User: How can a small binder grip a helical surface where leucines, isoleucines and alanines lie among charged and polar side chains? The target is an RNA-binding protein from Bacteroidota.

Target: MRFQDERSIKDLINQLVDQNKLKPKLLEAQLIADWTRIVGEPIAKYTEKIQVHKGQLILHISSPALRNELSFQRKALADLINKELNCDFIEDVLVK

Starting minibinder: SPRARRPSLAIFPDAETGGLSAILLDPRGRVLLSDFPGSRREQERLGRRVRRRALRAGDPIYIEQMTIRGRPYVVLLPFLPQ

This is the structural model for those sequences.
Amino acid sequence: MRFQDERSIKDLINQLVDQNKLKPKLLEAQLIADWTRIVGEPIAKYTEKIQVHKGQLILHISSPALRNELSFQRKALADLINKELNCDFIEDVLVK
Amino acid sequence: SPRARRPSLAIFPDAETGGLSAILLDPRGRVLLSDFPGSRREQERLGRRVRRRALRAGDPIYIEQMTIRGRPYVVLLPFLPQ
Repeated sequence: MRFQDERSIKDLINQLVDQNKLKPKLLEAQLIADWTRIVGEPIAKYTEKIQVHKGQLILHISSPALRNELSFQRKALADLINKELNCDFIEDVLVK
Repeated sequence: SPRARRPSLAIFPDAETGGLSAILLDPRGRVLLSDFPGSRREQERLGRRVRRRALRAGDPIYIEQMTIRGRPYVVLLPFLPQ
């Protein structure tokens, strides 16, 4: 009788993630899950939708004032997100 | 759809631990491999539910936020080659 080794299963999962090029989608999912922690409640409150496409973060912000402020701070926001994810994931930010 | 004949991998990132768990399903919804908590029957029900939603949505990689046994997850489901 054989046990399924949890390390062996995780190795297979990681192999499938790599073979199917899933890392960008996993990073996007992590960003969605951590959004409020990363950007704080005031920004998260007005964030309606988060999308990432080929390194471009697309933010749908319901507050016109916040939308304008974030547009001026796009690099700072990208740097914050990449620091929290420990990965150069976001290259550009578009605020809608 | 062509996806209905392919196996799928439901991936459960856990933001609190940084780890991944997964349920690998064959095209009939049977569990081939899993390290997700719960009985085999519970894993099949969960995996089949997410797979059905993914098939209806049609996204290349399906993403859904859901709560499972009181814990929040952001679940991903790609369909695999075969």

Reply: It has to cover the nonpolar groups while leaving the polar ones water or a partner. The starting design does this mainly with side chains from its beta strands. All structures and binding changes discussed here are computed, with no measurement to confirm them.

User: What does p.Gln65Met + p.Leu80Met do to the binder?

Reply: It is predicted to diminish binding sharply. Originally, binder Gln65 rests against target Ile32, and loop residue Leu80 against target Leu16. The variant cannot be placed reliably on the target, so its contacts offer no explanation.

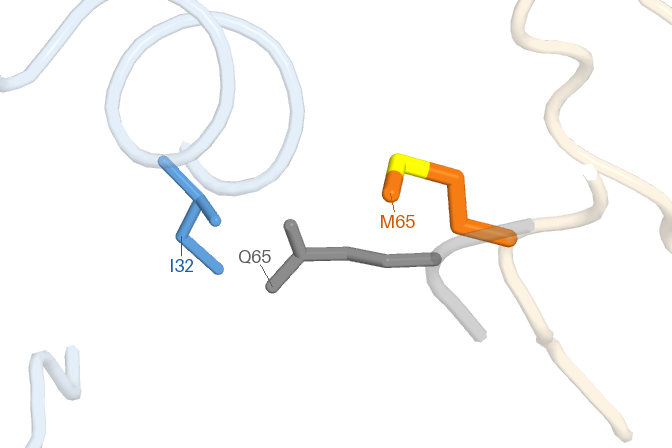
The p.Gln65Met mutation near target Ile32, overlaid on the earlier pose, with the old side chain gray, the new one orange and target residues blue. Only one of the repeated predictions is pictured each time, with dashes for its possible hydrogen bonds; the text counts only contacts that most of the models share.

User: And p.Pro13Ile + p.Leu20Phe?

Reply: The pair is computed to be strongly favorable and becomes the best design so far. In the binder's first strand, Pro13 only grazes target Leu26, whereas isoleucine lies across Leu26, Ala29, Gln30 and Ala33. In the second strand, Phe20 keeps the backbone hydrogen bond to target Lys10 and trades Leu26 for Lys10 and the target's Ile13. Broader nonpolar coverage and a better strand-forming residue than proline may both help, though neither mutation is tested alone.

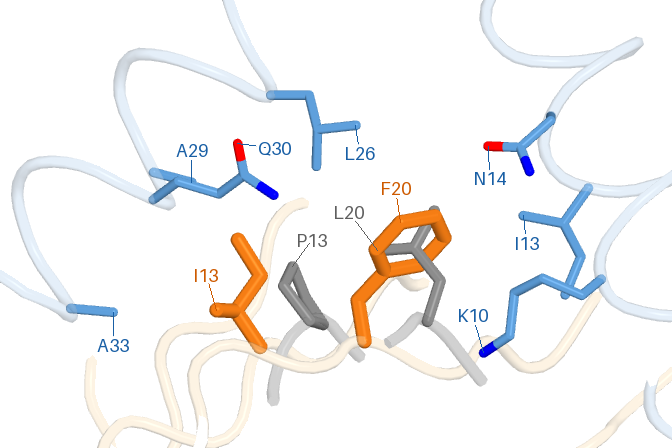
The p.Pro13Ile and p.Leu20Phe mutations with target Lys10, Ile13, Leu26, Ala29, Gln30 and Ala33.

User: What about p.Ile61Val + p.Ile63Gln, in the fourth strand?

Reply: Predicted binding is essentially unchanged, so neither is kept. Valine preserves the contact with target Lys25, while glutamine only brushes it. Packing lost at target Ile32 may be offset by gains at Leu26 and Ala29.

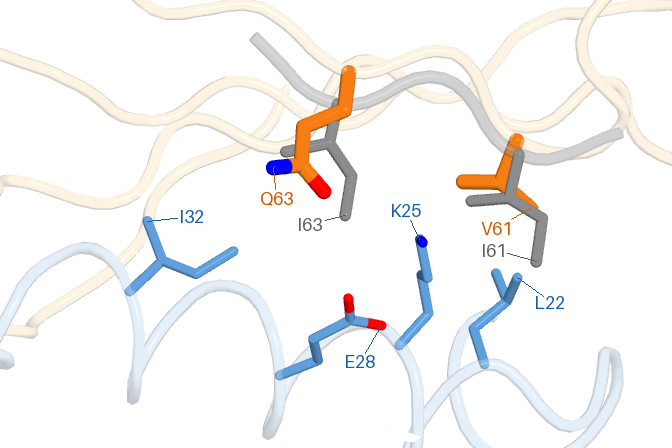
The p.Ile61Val and p.Ile63Gln mutations among target Leu22, Lys25, Glu28 and Ile32.

User: How does p.Pro78Gln fare?

Reply: It is predicted to diminish binding. Binder Pro78, in the fifth strand, sits against target Leu22. Glutamine retains that contact and reaches Asn20, but binder Ile63 leaves target Lys25. A compact, rigid ring may suit this nonpolar spot better than a flexible amide.

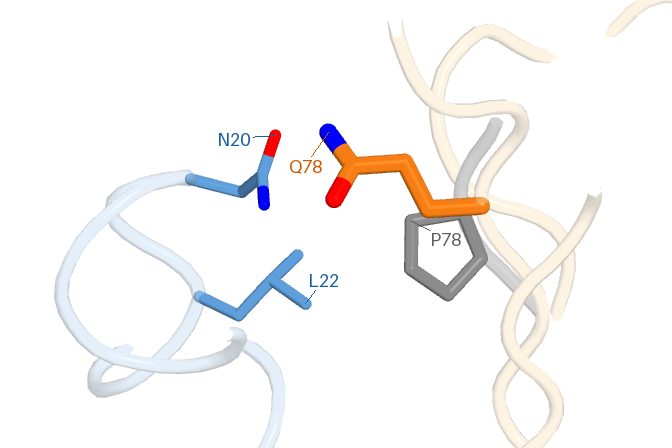
The p.Pro78Gln mutation beside target Asn20 and Leu22.

User: What happens with p.Phe20Arg?

Reply: This is predicted to boost binding, and it joins the best design so far. Arginine keeps the backbone bond to target Lys10, gives up the ring's packing against Lys10 and Ile13, and instead lies along Leu26 and hydrogen-bonds to Gln30. Binder Gly18 also gains a backbone bond to Gln30, and binder Ile11 replaces its neighbor Ile13 on Leu26. A long chain with a polar tip seems suited to this mixed surface.

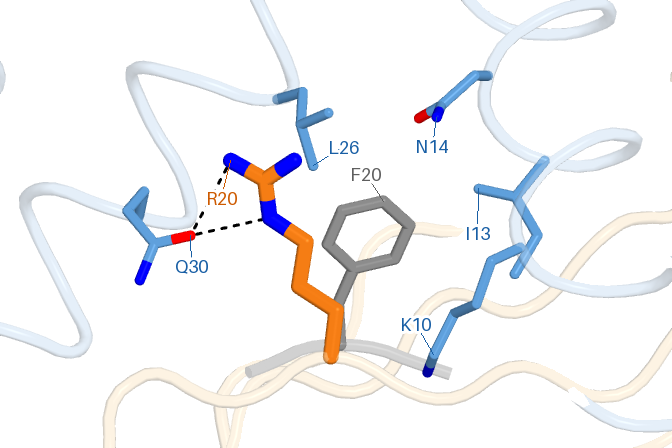
The p.Phe20Arg mutation with target Lys10, Ile13, Asn14, Leu26 and Gln30.

User: And p.Leu9Tyr + p.Leu80Tyr?

Reply: The computed effect is unfavorable. Both binder leucines touch target Leu16. Tyr9 holds on and adds target Leu22, but Tyr80 has no lasting contact. Reduced cover of Leu16 could be the cost, though either tyrosine might be responsible.

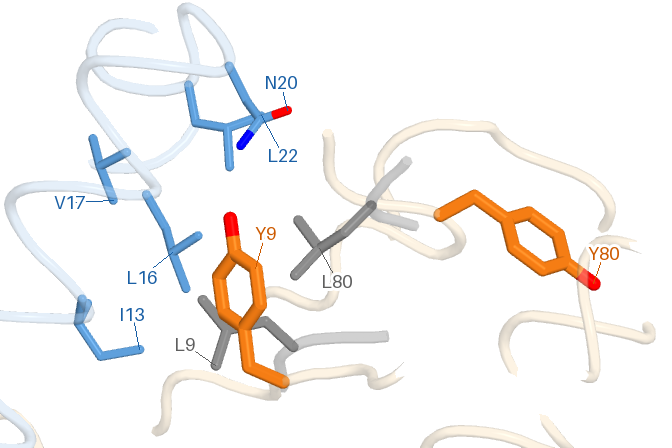
The p.Leu9Tyr and p.Leu80Tyr mutations near target Ile13, Leu16, Val17, Asn20 and Leu22.

User: What comes of p.Leu33Glu + p.Leu80Met?

Reply: The variant is computed to be very unfavorable. Binder Leu33, in the third strand, covers target Ile9 and Leu12, whereas glutamate reaches only Ile9. Met80 lets go of target Leu16. A carboxylate is probably costly on such a greasy patch, but methionine may share the blame.

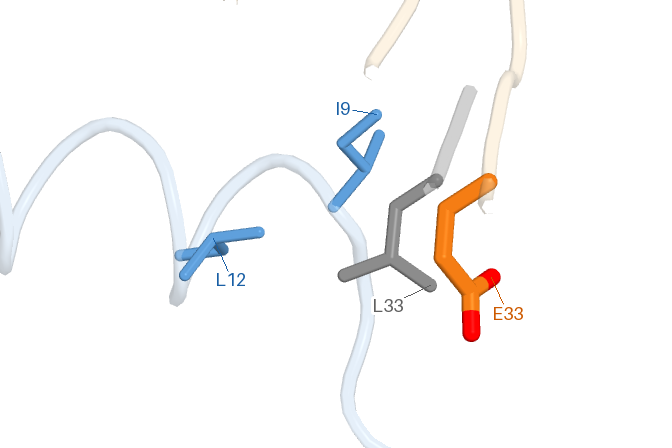
The p.Leu33Glu mutation beside target Ile9 and Leu12.

User: How about p.Leu9Arg + p.Arg20Val?

Reply: Together they are predicted to diminish binding greatly. They put a charge where the binder meets target Leu16 and remove the side chain that bonds to target Gln30. No dependable pose emerges, so the cause remains uncertain.

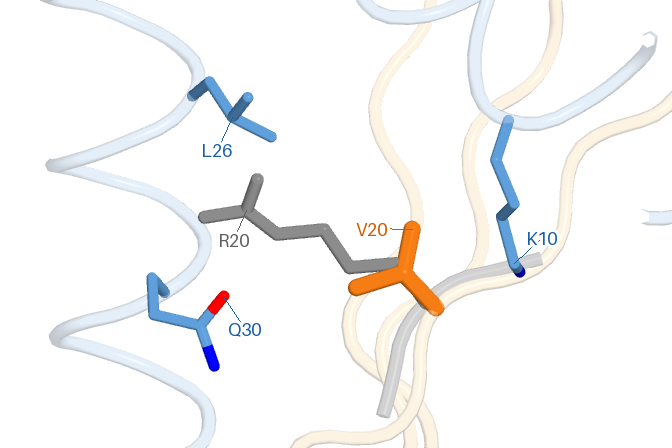
The p.Arg20Val mutation overlaid on the earlier pose, with target Lys10, Leu26 and Gln30.

User: And p.Ala22Val + p.Gln65Leu?

Reply: This is computed to be highly unfavorable. Binder Ala22 sits against target Ile13, where valine might be crowded, and position 65 lies near target Ile32. Without a trustworthy model of the complex, crowding is only a guess.

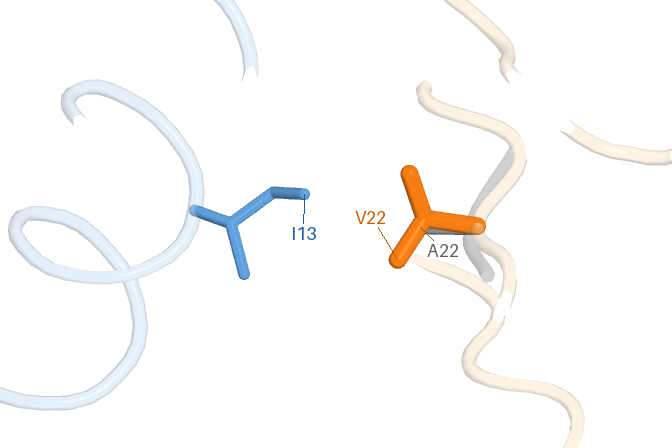
The p.Ala22Val mutation near target Ile13.

User: What does p.Arg20Ser + p.Asp35Arg do?

Reply: It is predicted to diminish binding severely. Ser20 loses arginine's contacts with target Lys10, Leu26 and Gln30, and the supporting contacts of binder Ile11 and Gly18 vanish too. In the loop, Arg35 stays against target Ile9 but swaps aspartate's salt bridge to Lys10 for one to Glu6. The new ion pair apparently cannot make up for the losses.

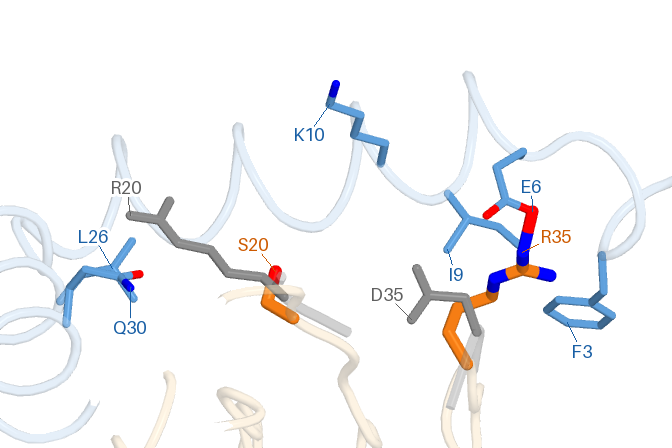
The p.Arg20Ser and p.Asp35Arg mutations with target Glu6, Ile9, Lys10, Leu26 and Gln30.

User: And p.Leu80Ile by itself?

Reply: It is computed to be neutral, and leucine stays. The side chain shifts from target Leu16 to Asn20, which suggests that this loop position can give up Leu16 if it finds another contact.

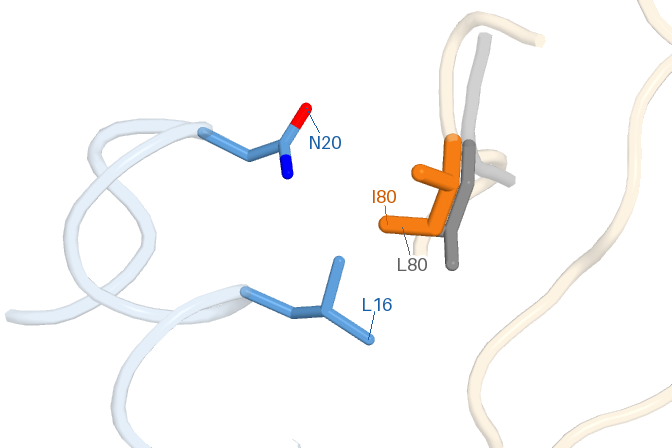
The p.Leu80Ile mutation beside target Leu16 and Asn20.

User: What about p.Glu16Leu + p.Asp35Asn?

Reply: The pair is predicted to diminish binding drastically. Binder Glu16 is a loop residue with no persistent target contact, while Asp35 pairs with target Lys10. Both negative charges disappear, but the resulting pose is too uncertain to show which matters.

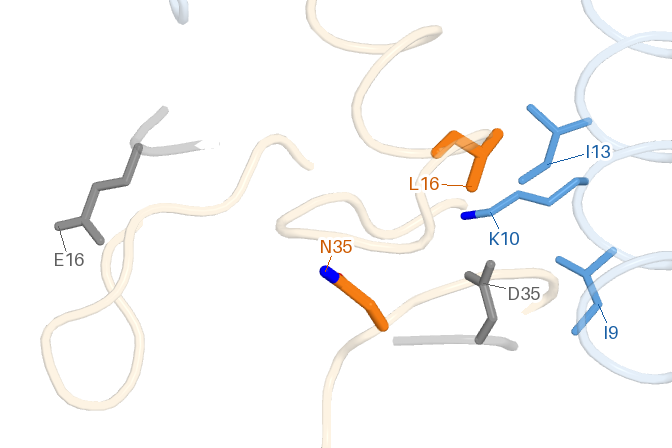
The p.Glu16Leu and p.Asp35Asn mutations overlaid on the earlier pose, near target Ile9, Lys10 and Ile13.

User: How does p.Arg20Gln + p.Ser21Ala compare?

Reply: Predicted binding holds about level, and the pair is not adopted. Gln20 keeps only the backbone bond to target Lys10, and binder position 21 skims Lys10 as either serine or alanine. Both bonds to target Gln30 go, so they seem dispensable unless alanine compensates.

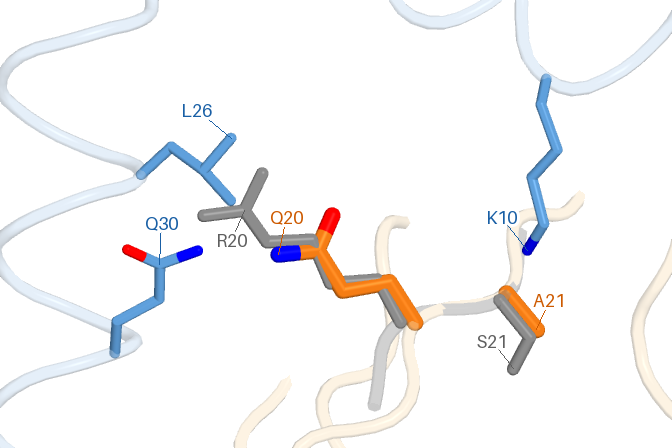
The p.Arg20Gln and p.Ser21Ala mutations with target Lys10, Leu26 and Gln30.

User: And p.Ile61Val + p.Leu80Ile?

Reply: The computed effect is negligible, so the best design so far stands. Binder Val61 keeps target Lys25 but loses Leu22, and Ile80 again moves from Leu16 to Asn20. Both positions appear to accept similar branched side chains.

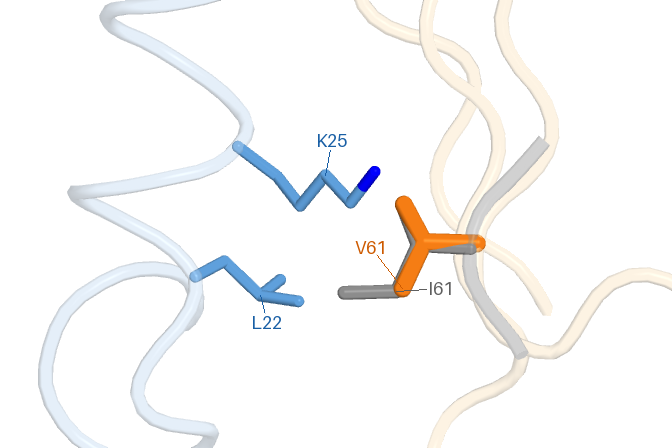
The p.Ile61Val mutation beside target Leu22 and Lys25.

User: What is the effect of p.Ser8Leu + p.Leu32Ala?

Reply: They are predicted to boost binding, and both enter the best design so far. Neither strand position touches the target consistently, before or after, although binder Ile63 gains target Ala29. The contacts explain little here, and the effect may be indirect, through the binder's sheet.

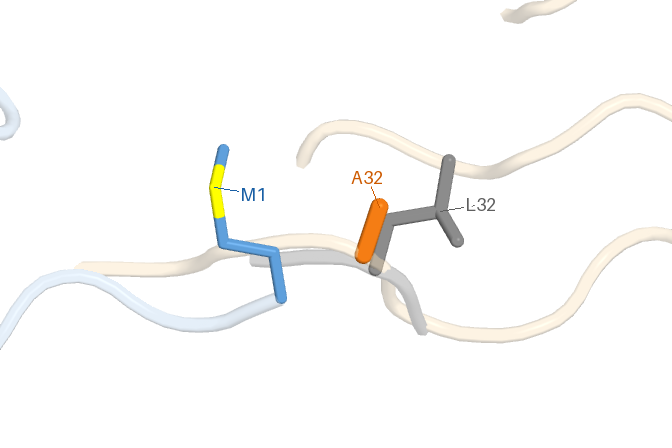
The p.Leu32Ala mutation with target Met1.

User: And p.Ile13Trp + p.Leu76Phe?

Reply: This variant is computed to be strongly unfavorable. Binder Trp13 adds target Leu26 to the Ala29, Gln30 and Ala33 that isoleucine covers. Phe76, in the fifth strand, adds target Leu22 to Lys25 and Leu26. Yet binder Ala15 loses target Ala33, Gly18 loses Gln30, and Arg20 leaves Leu26 and gains a bond to Asn14. The added bulk may displace neighbors, so touching more need not mean fitting better.

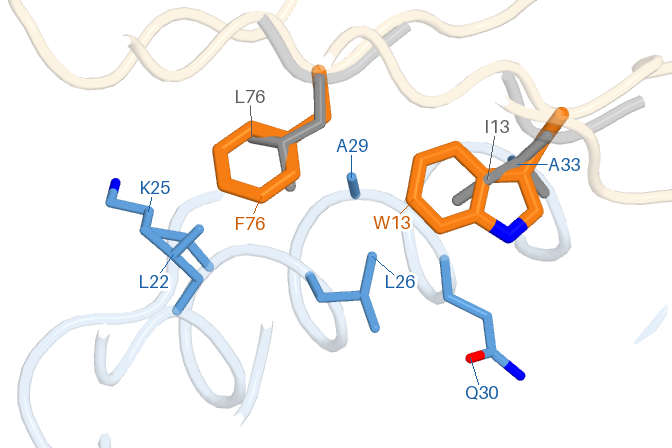
The p.Ile13Trp and p.Leu76Phe mutations among target Leu22, Lys25, Leu26, Ala29, Gln30 and Ala33.

User: What about p.Leu9Gly + p.Leu76Val?

Reply: They are predicted to diminish binding greatly. Gly9 abandons target Leu16, Val76 keeps Leu26 but loses Lys25, and binder Asp35 loses its salt bridge to target Lys10. The smaller residues probably leave gaps, and glycine may also loosen the strand.

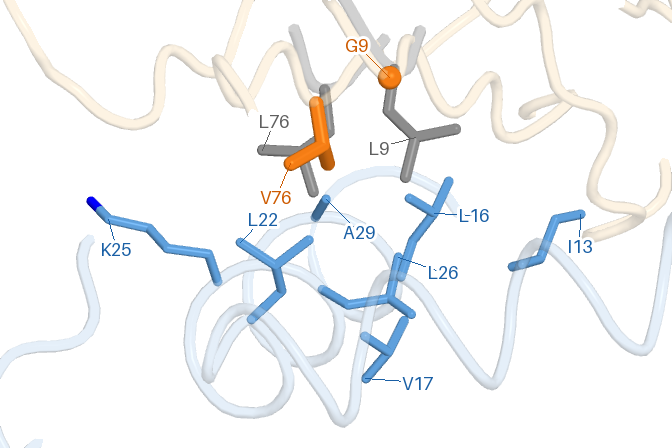
The p.Leu9Gly and p.Leu76Val mutations near target Leu16, Lys25 and Leu26.

User: And p.Ala15Val + p.Asp35Asn?

Reply: Little change in binding is predicted, and neither is retained. Binder Val15 touches target Ala33 just as alanine does. Asn35 stays against target Ile9 and meets Glu6, while its salt bridge and Arg20's backbone bond to Lys10 both disappear. These links seem expendable here, which casts suspicion on p.Glu16Leu in the earlier pairing, although the background differs.

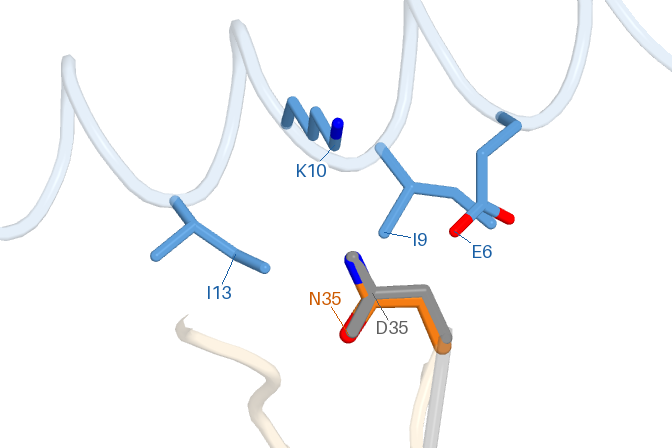
The p.Asp35Asn mutation with target Glu6, Ile9, Lys10 and Ile13.

User: How does p.Gln65Ser + p.Leu76Tyr fare?

Reply: It is computed to be roughly neutral and is not carried forward. Binder Ser65 loses glutamine's faint touch on target Ile32. Tyr76 adds target Leu22 to Lys25 and Leu26, while binder Ile61 leaves Leu22 and Ala15 leaves Ala33. A ring can apparently fit at 76, making tryptophan the likelier problem in the double aromatic variant.

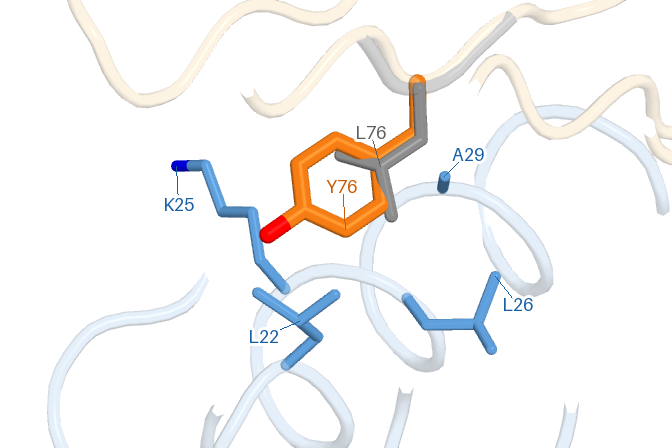
The p.Leu76Tyr mutation among target Leu22, Lys25, Leu26 and Ala29.

User: Which design is best overall?

Reply: The one carrying p.Ser8Leu + p.Pro13Ile + p.Leu20Arg + p.Leu32Ala. Its modelled interface is confident, and it is predicted to bind far better than the starting design.

Final minibinder: SPRARRPLLAIFIDAETGGRSAILLDPRGRVALSDFPGSRREQERLGRRVRRRALRAGDPIYIEQMTIRGRPYVVLLPFLPQ

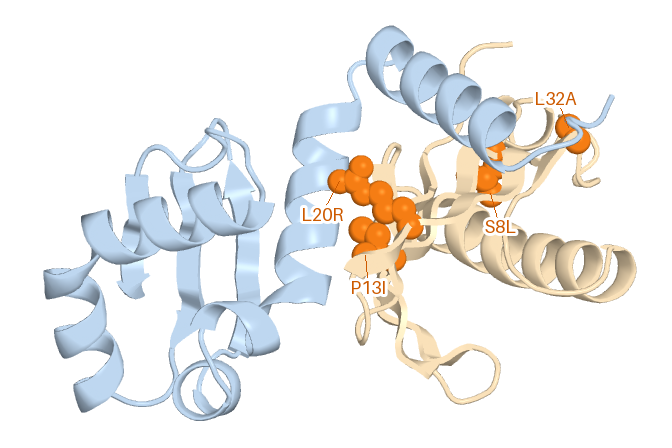
The final complex, with the target pale blue, the binder pale orange and side chains that differ from the start as orange spheres.

User: So what does this target want from a binder?

Reply: The predictions favor a sheet of mostly medium-sized nonpolar side chains laid across its helices. Binder Leu9 and Leu80 cover target Leu16, Leu33 covers Phe3, Ile9 and Leu12, and little Ala22 meets the target's Ile13. Binder Ile11, Ile13, Ile61, Ile63, Val74, Leu76 and Pro78 cover the target stretch from Leu22 to Ala33.

At binder position 20, the predictions favor a long polar side chain: arginine, or glutamine alongside Ala21. Position 35 accepts aspartate or, with Val15, asparagine, while 61 and 80 tolerate conservative swaps.

They disfavor glutamine at 78. With less certainty, because these mutations come in pairs, they also argue against charge at 9 or 33, glycine at 9, tryptophan at 13, short side chains at 20 or 76, extra bulk at 22, and leucine or methionine at 65.